A binder for the PilT protein domain-containing protein from Gammaproteobacteria faces a chemically mixed surface. Greasy and aromatic side chains, mostly on helices, lie among glutamines, an arginine and a short polar loop. The binder has to cover the nonpolar parts without stranding polar groups away from water.

The target sequence is: MYLLDTNVISELRKSGTNRLDQNVRRWAESVSAEHLYLSVITMAELEMGVLSLERRDPQQAMPLRIWLNQVVKTHFQGRILDITQNVASHYAQINVPNRVAVMDGLIAATAMANNLVVVTRNTADFPTVRAINPFEFE

The starting design, a 76-residue minibinder, is: SMTKEEKKKEAKRQLAELKAELKKAEKEAKAGKKGAKKKAKKLKKKLDAMEELFDIFMGFGGVDLDIFFDVMKNFN

Backbone model:
Amino acid sequence: MYLLDTNVISELRKSGTNRLDQNVRRWAESVSAEHLYLSVITMAELEMGVLSLERRDPQQAMPLRIWLNQVVKTHFQGRILDITQNVASHYAQINVPNRVAVMDGLIAATAMANNLVVVTRNTADFPTVRAINPFEFE
Amino acid sequence: SMTKEEKKKEAKRQLAELKAELKKAEKEAKAGKKGAKKKAKKLKKKLDAMEELFDIFMGFGGVDLDIFFDVMKNFN
């Protein structure tokens, strides 16, 4: 069971092309889509990115808006995890004695509360949980 | 109603048609025809967006191409 961070779900947008990272493709083919989860924090990061592009160039943003609203939200329906009281408890534990970045800490806490492996390009950002980097998958 | 494969073929046909329109507008702009440079710029933006949308729909998610056709029709 896997929790995808923003970099990984953004790369998977290329899955219909030959431009998808070969290691990410092999990793994605090795897992079941039903075992992939997102945090509401990742959804917020994706929304912020689309909103920013819409301000600069709404026509260029249109495919990404459709991808987020029609593909991501539909495909992950029922597997987008909220920040619950249990998640908040894990988040507090992560931040004592040493604070972590807020967004990464909330993603890590979500993974801890739900027994998920974080899937990220930057495993060093998630020292308190099991994390894998699909860009380095064999 | 069209099958998924028939929709894919039609979407590719519409992209090819849009590419041909862009090439024509670019040729006219090179020849100095009034308004052709602005037309070519608009067609390039439309083609880039529609190609990206097609690629998204060919990836994971299995989304209905009717959205692609609606966007192609209404893109200005």

All structures and binding effects here are model predictions, and experiments might show otherwise. Every swap is in the binder, and each mutant is made from the best design so far and compared with it.

Problem: Binder D48 and A49 sit in helix 2, grazing target Q60 and resting on target P63 respectively, while I67 in helix 3 meets target I66 and Q70. Do D48→L, A49→F and I67→H together weaken or strengthen binding?

Solution: They weaken predicted binding greatly and are discarded. The mutant has no reliable placement on the target. A ring may crowd the space that alanine fills, but any of the swaps could be responsible.

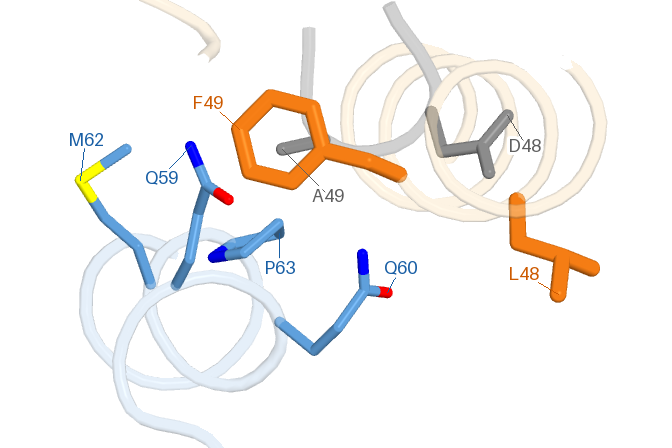
Binder swaps A49→F and D48→L are shown by target Q59, Q60, M62 and P63, with old side chains gray, new ones orange and target residues blue. Each close-up shows one of several predicted models, with close polar atoms joined by dashes; the description keeps to bonds found in a majority of the models.

Problem: Binder L53 in helix 2 lies against target P63 and I66. In the following loop, F60 touches target L12, H75 and F76 and forms a backbone hydrogen bond to S15, while G61 skims target V71 and H75. Would you expect L53→F, F60→L and G61→S to help the binder engage?

Solution: No, they are predicted to hinder engagement, and are dropped. The binding geometry becomes uncertain. Leucine may cover less nonpolar surface than F60, though its effect is not separated from the others.

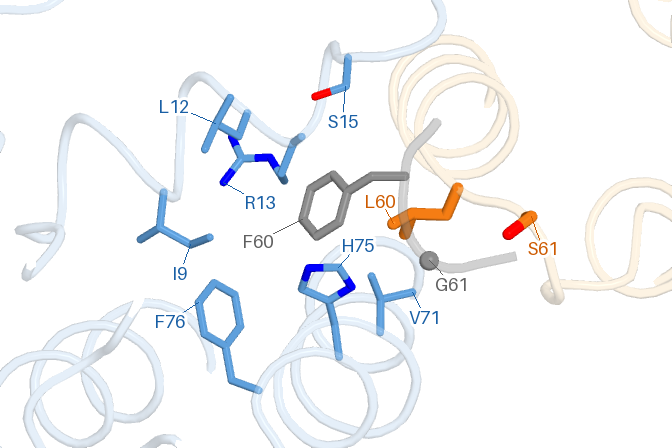
F60→L and G61→S appear with target L12, S15, V71, H75 and F76.

Problem: Binder L53 contacts target P63 and I66, and the terminal N76 makes a backbone hydrogen bond to target Q59. Is it true that L53→Y with N76→Y would leave binding unaffected?

Solution: No, predicted binding drops sharply, and neither swap is kept. No dependable complex emerges. Tyrosine could be too large or polar for leucine's place, but the terminal swap may also contribute.

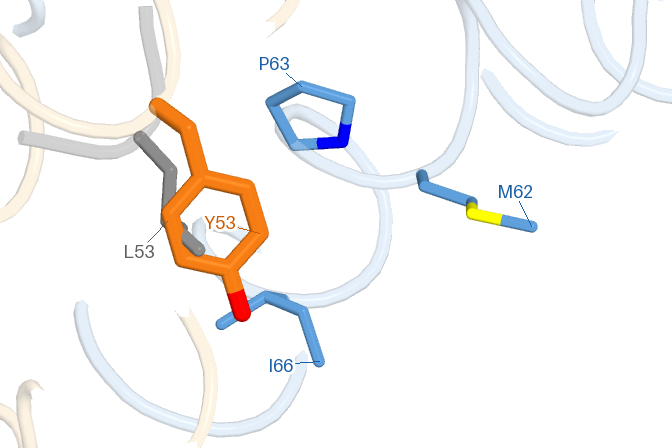
L53→Y is shown beside target M62, P63 and I66.

Problem: Does N76→T, at the binder residue whose backbone bonds to target Q59, weaken or strengthen binding?

Solution: Neither; predicted binding is about steady, so N76 stays. Threonine makes the same hydrogen bond, probably because a backbone interaction does not need asparagine's side chain.

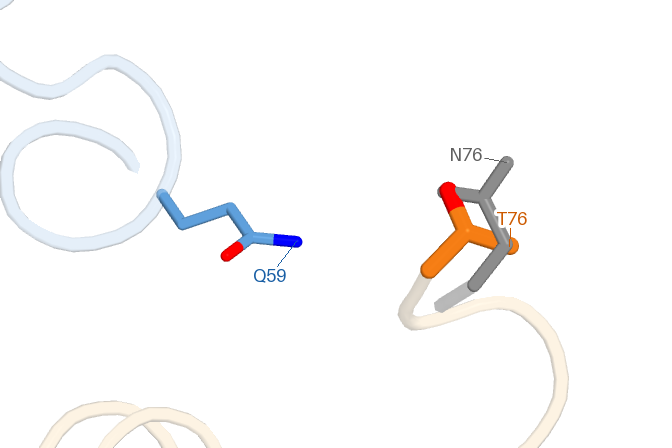
N76→T is shown next to target Q59.

Problem: Binder L53 covers target P63 and I66, and F60 meets target L12, H75 and F76. Would you expect L53→E and F60→H to help?

Solution: No, the modelled loss is large, and the pair is rejected. The binder's position cannot be assigned with confidence. Both swaps bring polar groups to largely nonpolar contacts, where shedding water is likely to be costly.

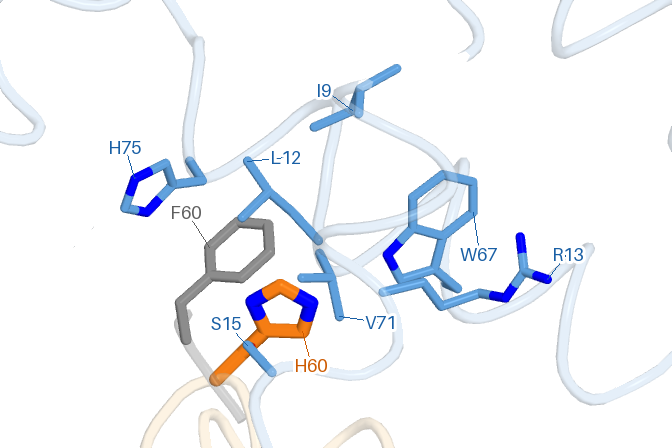
F60→H, laid onto the earlier design's pose, appears among target I9, L12, R13, W67, V71 and H75.

Problem: Binder A49 rests on target P63, and F60 lies against target L12, H75 and F76. Would A49→L with F60→Y leave binding unaffected?

Solution: No, binding is predicted to drop, and the mutant is set aside. Its placement is doubtful. Extra bulk at 49 or a poorly accommodated hydroxyl at 60 might be the cause.

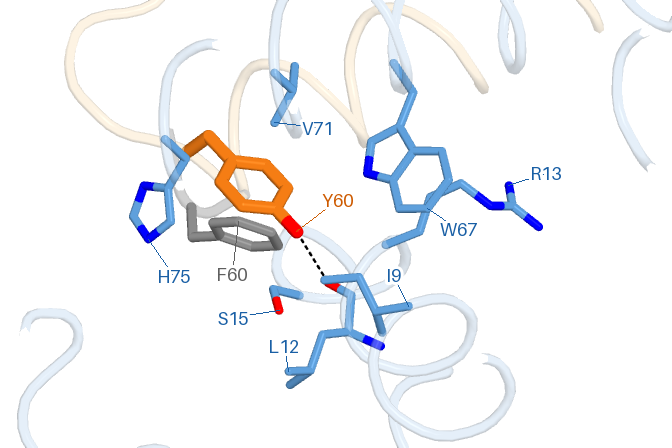
F60→Y is shown among target I9, L12, R13, W67, V71 and H75.

Problem: Binder K45 in helix 2 forms a salt bridge with target D57. Does K45→F weaken or strengthen binding?

Solution: It weakens predicted binding, so lysine stays. The model gives no trustworthy arrangement. Phenylalanine cannot form the salt bridge, and its broad, rigid ring may fit this polar edge poorly; the charge alone need not be the explanation.

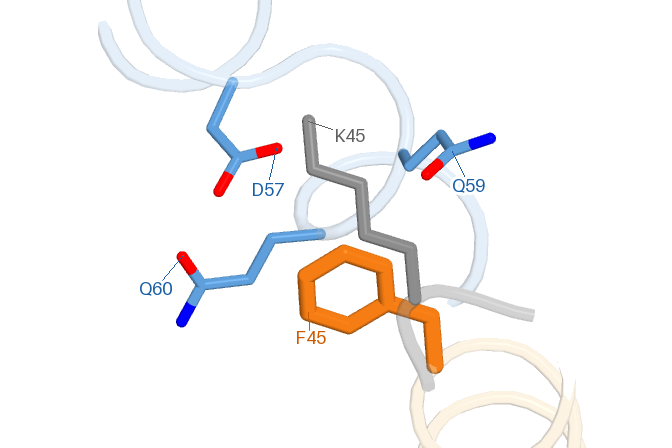
K45→F is shown near target D57, Q59 and Q60.

Problem: Binder D55 in helix 2 touches T17 in the target's loop. Would you expect D55→F to help the binder engage?

Solution: No, predicted engagement seems unaffected, and the swap is not adopted. The ring contacts target G16 and T17. Binder F57 gains target V71, F60 gains target R13, and the backbone bond to target S15 passes from binder F60 to G59. The contacts apparently rearrange without a net benefit.

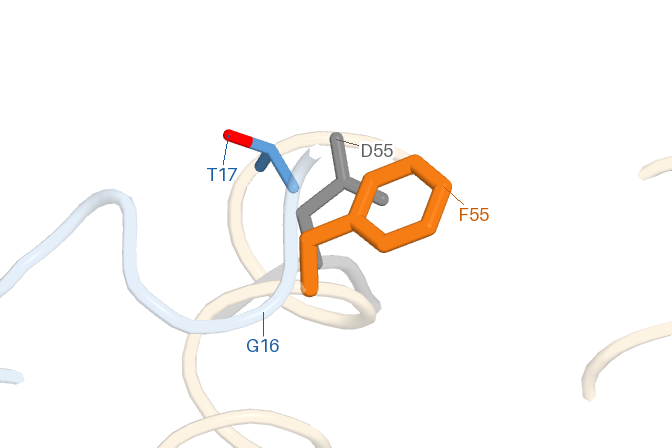
D55→F is shown against target G16 and T17.

Problem: Binder F57 in helix 2 leans on target I66, and F75 in the tail touches target Q59 and M62. Is it true that F57→K and F75→P would leave binding unaffected?

Solution: No, computed binding falls, and both phenylalanines stay. The mutant has no well-defined docking position. Losing aromatic cover over target I66 or M62 is a plausible cause, as is proline's constraint on the tail.

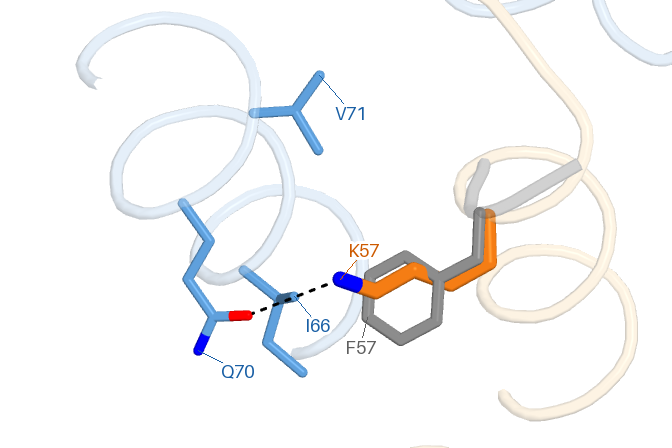
F57→K is shown near target I66, Q70 and V71.

Problem: Binder E52 in helix 2 contacts target P63, and F60 contacts target L12, H75 and F76. Do E52→D and F60→Y weaken or strengthen binding?

Solution: They weaken it in the prediction and are discarded. The complex is again uncertain. Tyrosine at 60 has now appeared in two weaker mutants, but never alone, and the shorter aspartate might also lose its reach to target P63.

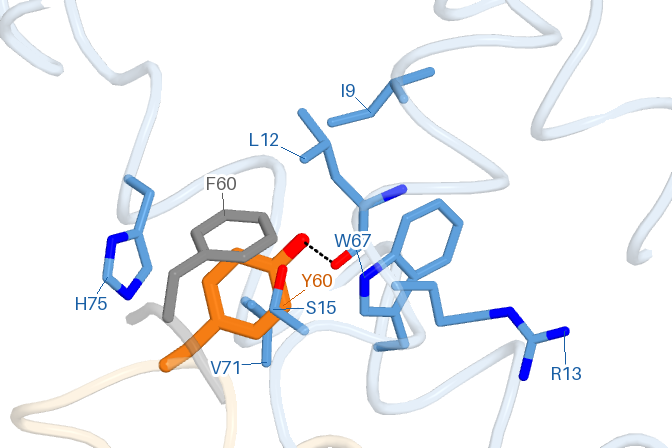
F60→Y appears with target I9, L12, R13, S15, W67, V71 and H75.

Problem: Binder F60 touches target L12, H75 and F76, with a backbone bond to S15. Would you expect F60→W to help the binder engage?

Solution: Yes, it is predicted to help greatly, and this becomes the best design so far. Tryptophan keeps target L12, H75 and F76 and adds I9, R13, W67 and V71. A hydrogen bond to the backbone of target L12 replaces the one to S15, and binder F57 now reaches target V71. The larger indole probably fills a pocket that phenylalanine only partly occupies, while its NH can satisfy a backbone carbonyl.

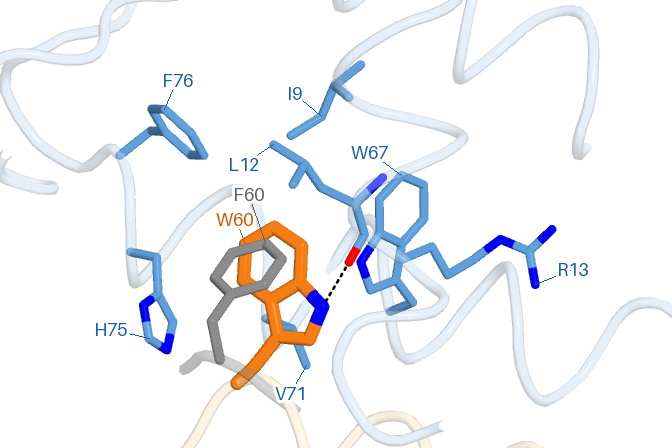
F60→W is shown among target I9, L12, R13, W67, V71, H75 and F76.

Problem: Binder K4, early in helix 1, has no persistent contact with the target. Is it true that K4→P would leave binding unaffected?

Solution: Yes, predicted binding is essentially unaffected, and K4 is retained. Proline makes no lasting contact either. It often disrupts helices, but is presumably tolerated this near the start of one and away from the interface.

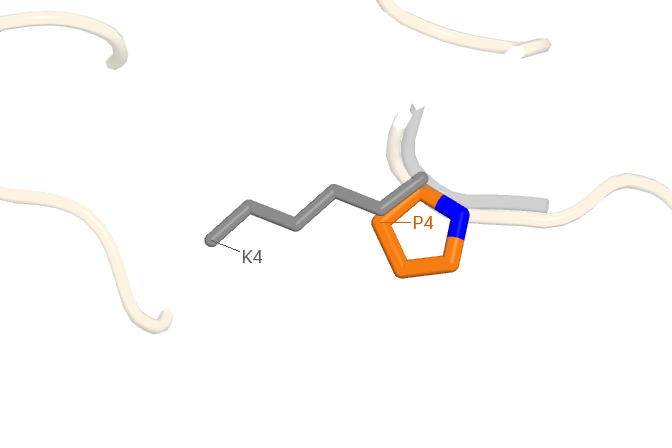
K4→P is shown with no target residue close enough to be drawn.

Problem: Binder V63 in the loop touches target V71, and the binder's own V71 in helix 3 touches target M62. Do V63→M and V71→A weaken or strengthen binding?

Solution: They strengthen predicted binding, and both are carried forward. Binder M63 spans target Q70 and V71, while A71 still meets target M62. Methionine's longer, flexible chain may cover the target helix better, although neither swap is tested alone.

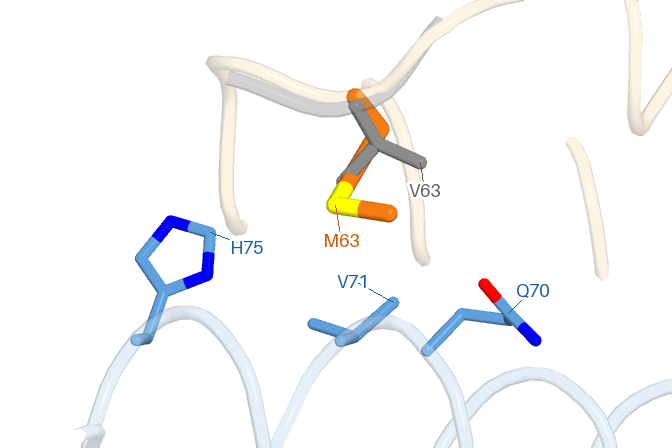
V63→M is shown beside target Q70, V71 and H75.

Problem: Binder Q14 in helix 1 has no stable target contact, K45 now has a salt bridge to target D57 and a hydrogen bond to Q59, and G61 only brushes target H75. Would you expect Q14→K, K45→V and G61→P to help?

Solution: Yes, the model says they should, and all three join the best design so far. Binder K14 stays off the interface, V45 rests against target Q59, and P61 makes a backbone hydrogen bond to target H75. Binder I67 loses target I66, and A71 loses target M62. Proline may steady the loop beside W60, and compact valine may fit where phenylalanine does not. Credit cannot be divided, but the salt bridge is dispensable in this combination.

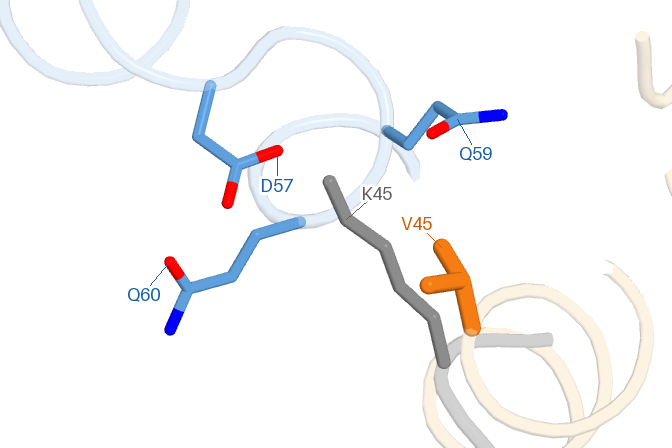
K45→V is shown near target D57, Q59 and Q60.

Problem: Binder W60 contacts target I9, L12, R13, W67, V71, H75 and F76, and hydrogen-bonds to the L12 backbone. Would W60→L leave binding unaffected?

Solution: No, predicted binding drops steeply, so tryptophan stays. Leucine reaches only target V71 and H75, the bond to target L12 disappears, and binder P61 loses its bond to target H75. Being nonpolar is apparently not enough here without the indole's size and hydrogen-bond donor.

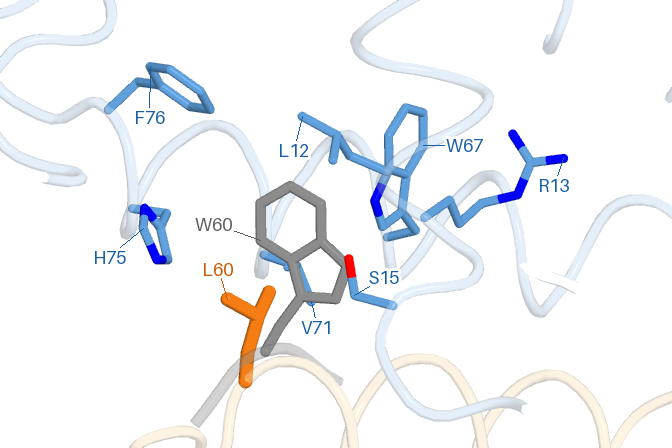
W60→L is shown among target L12, R13, W67, V71, H75 and F76.

Problem: Binder A49 sits on target P63, and I67 touches target Q70. Do A49→I and I67→S weaken or strengthen binding?

Solution: They weaken computed binding greatly and are rejected. Binder I49 contacts target Q59, Q60 and P63, S67 hydrogen-bonds to target Q70, and A71 regains target M62. However, binder V45 loses target Q59 and M63 loses target Q70. The contacts alone do not explain so large a loss. Crowding at 49 would fit the earlier leucine and phenylalanine mutants, though none isolates that position.

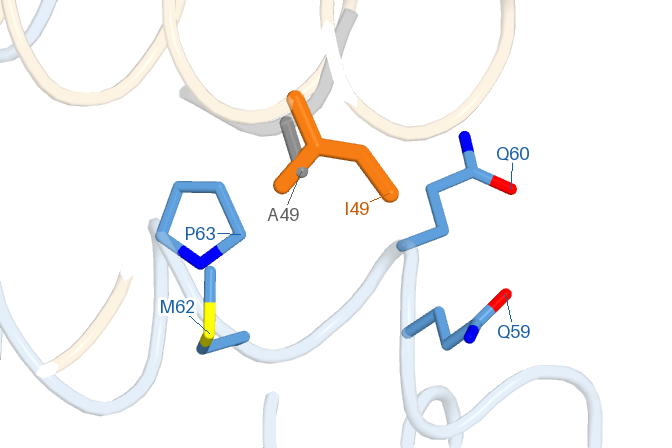
A49→I is shown beside target Q59, Q60, M62 and P63.

Problem: Binder L53 touches target P63 and I66, D55 touches target T17, and F75 touches target Q59 and M62. Would you expect L53→H, D55→Q and F75→S to help?

Solution: No, they are predicted to hinder engagement severely, and none is kept. No convincing bound arrangement is found. Position 55 has already tolerated a very different residue, so suspicion falls more on the two hydrophobic side chains turned polar.

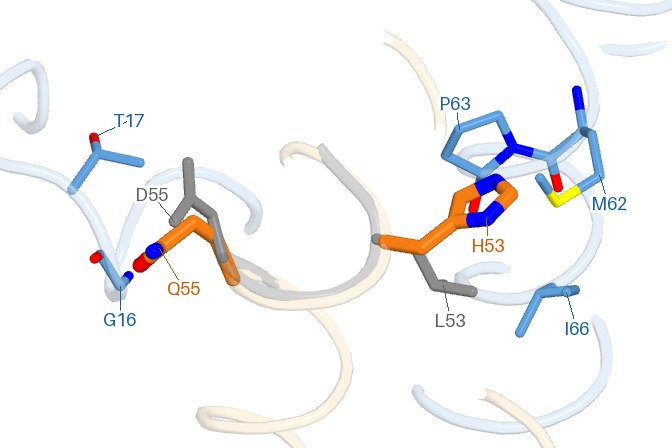
L53→H and D55→Q, laid onto the earlier design's pose, appear with target G16, T17, M62, P63 and I66.

Problem: Binder L53 lies against target P63 and I66. Is it true that L53→E alone would leave binding unaffected?

Solution: No, predicted binding falls a long way, and leucine stays. The model cannot place the binder reliably. A carboxylate likely pays heavily for leaving water to face proline and isoleucine. Since the mutants with aromatic residues here also fare poorly, shape may matter as well as charge.

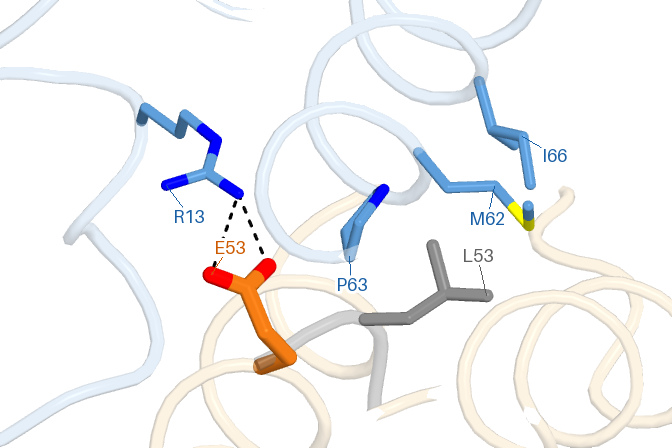
L53→E is shown near target R13, M62, P63 and I66.

Problem: Binder W60 fills the pocket around target L12, W67 and F76, I67 touches target Q70, and N76 bonds through its backbone to target Q59. Do W60→T, I67→Y and N76→H weaken or strengthen binding?

Solution: They weaken predicted binding greatly and are discarded. Binder T60 touches only target V71, while Y67 and H76 preserve the contacts at their positions. Binder P61 loses its bond to target H75, and M63 loses target T74. Binder D55 gains a salt bridge with target R19, and A71 regains target M62. The emptied pocket is the likeliest cause, given the result for W60→L alone.

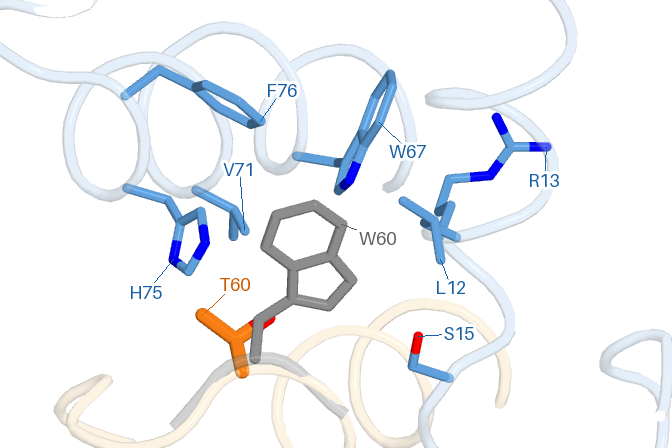
W60→T is shown among target L12, R13, W67, V71, H75 and F76.

The best design overall carries Q14→K, K45→V, F60→W, G61→P, V63→M and V71→A. It is predicted to bind far better than the start, with a confidently modelled interface.

Its sequence is: SMTKEEKKKEAKRKLAELKAELKKAEKEAKAGKKGAKKKAKKLKVKLDAMEELFDIFMGWPGMDLDIFFDAMKNFN

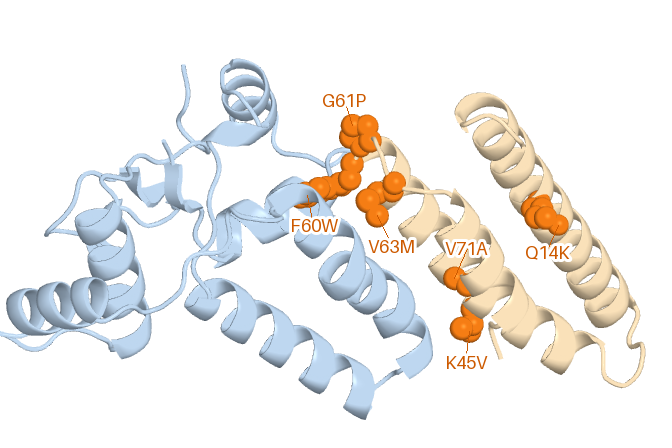
The whole final complex shows the target in pale blue and the binder in pale orange, with side chains that differ from the start as orange spheres.

Above all, the predictions favor tryptophan at binder position 60, filling the pocket of target I9, L12, R13, W67, V71, H75 and F76 and bonding to the L12 backbone. Beside it, they favor P61, bonded to target H75, and M63, lying across target Q70, V71 and T74, though both arrive with other swaps.

In binder helix 2, the favored surface is nonpolar: leucine at 53 over target P63 and I66, with I56 and F57 extending the cover toward target W67 and V71, and a small alanine at 49. Further along, binder I67 meets target Q70, and F75 covers target Q59 and M62. Binder positions 55 and 76 each tolerate a swap without predicted gain.

The clearest things to avoid, according to the predictions, are a smaller side chain at 60, a negative charge at 53 and phenylalanine at 45. On the weaker evidence of combined swaps, they also discourage bulk at 49, rings at 53, and giving up the hydrophobic side chains at 57, 67 and 75.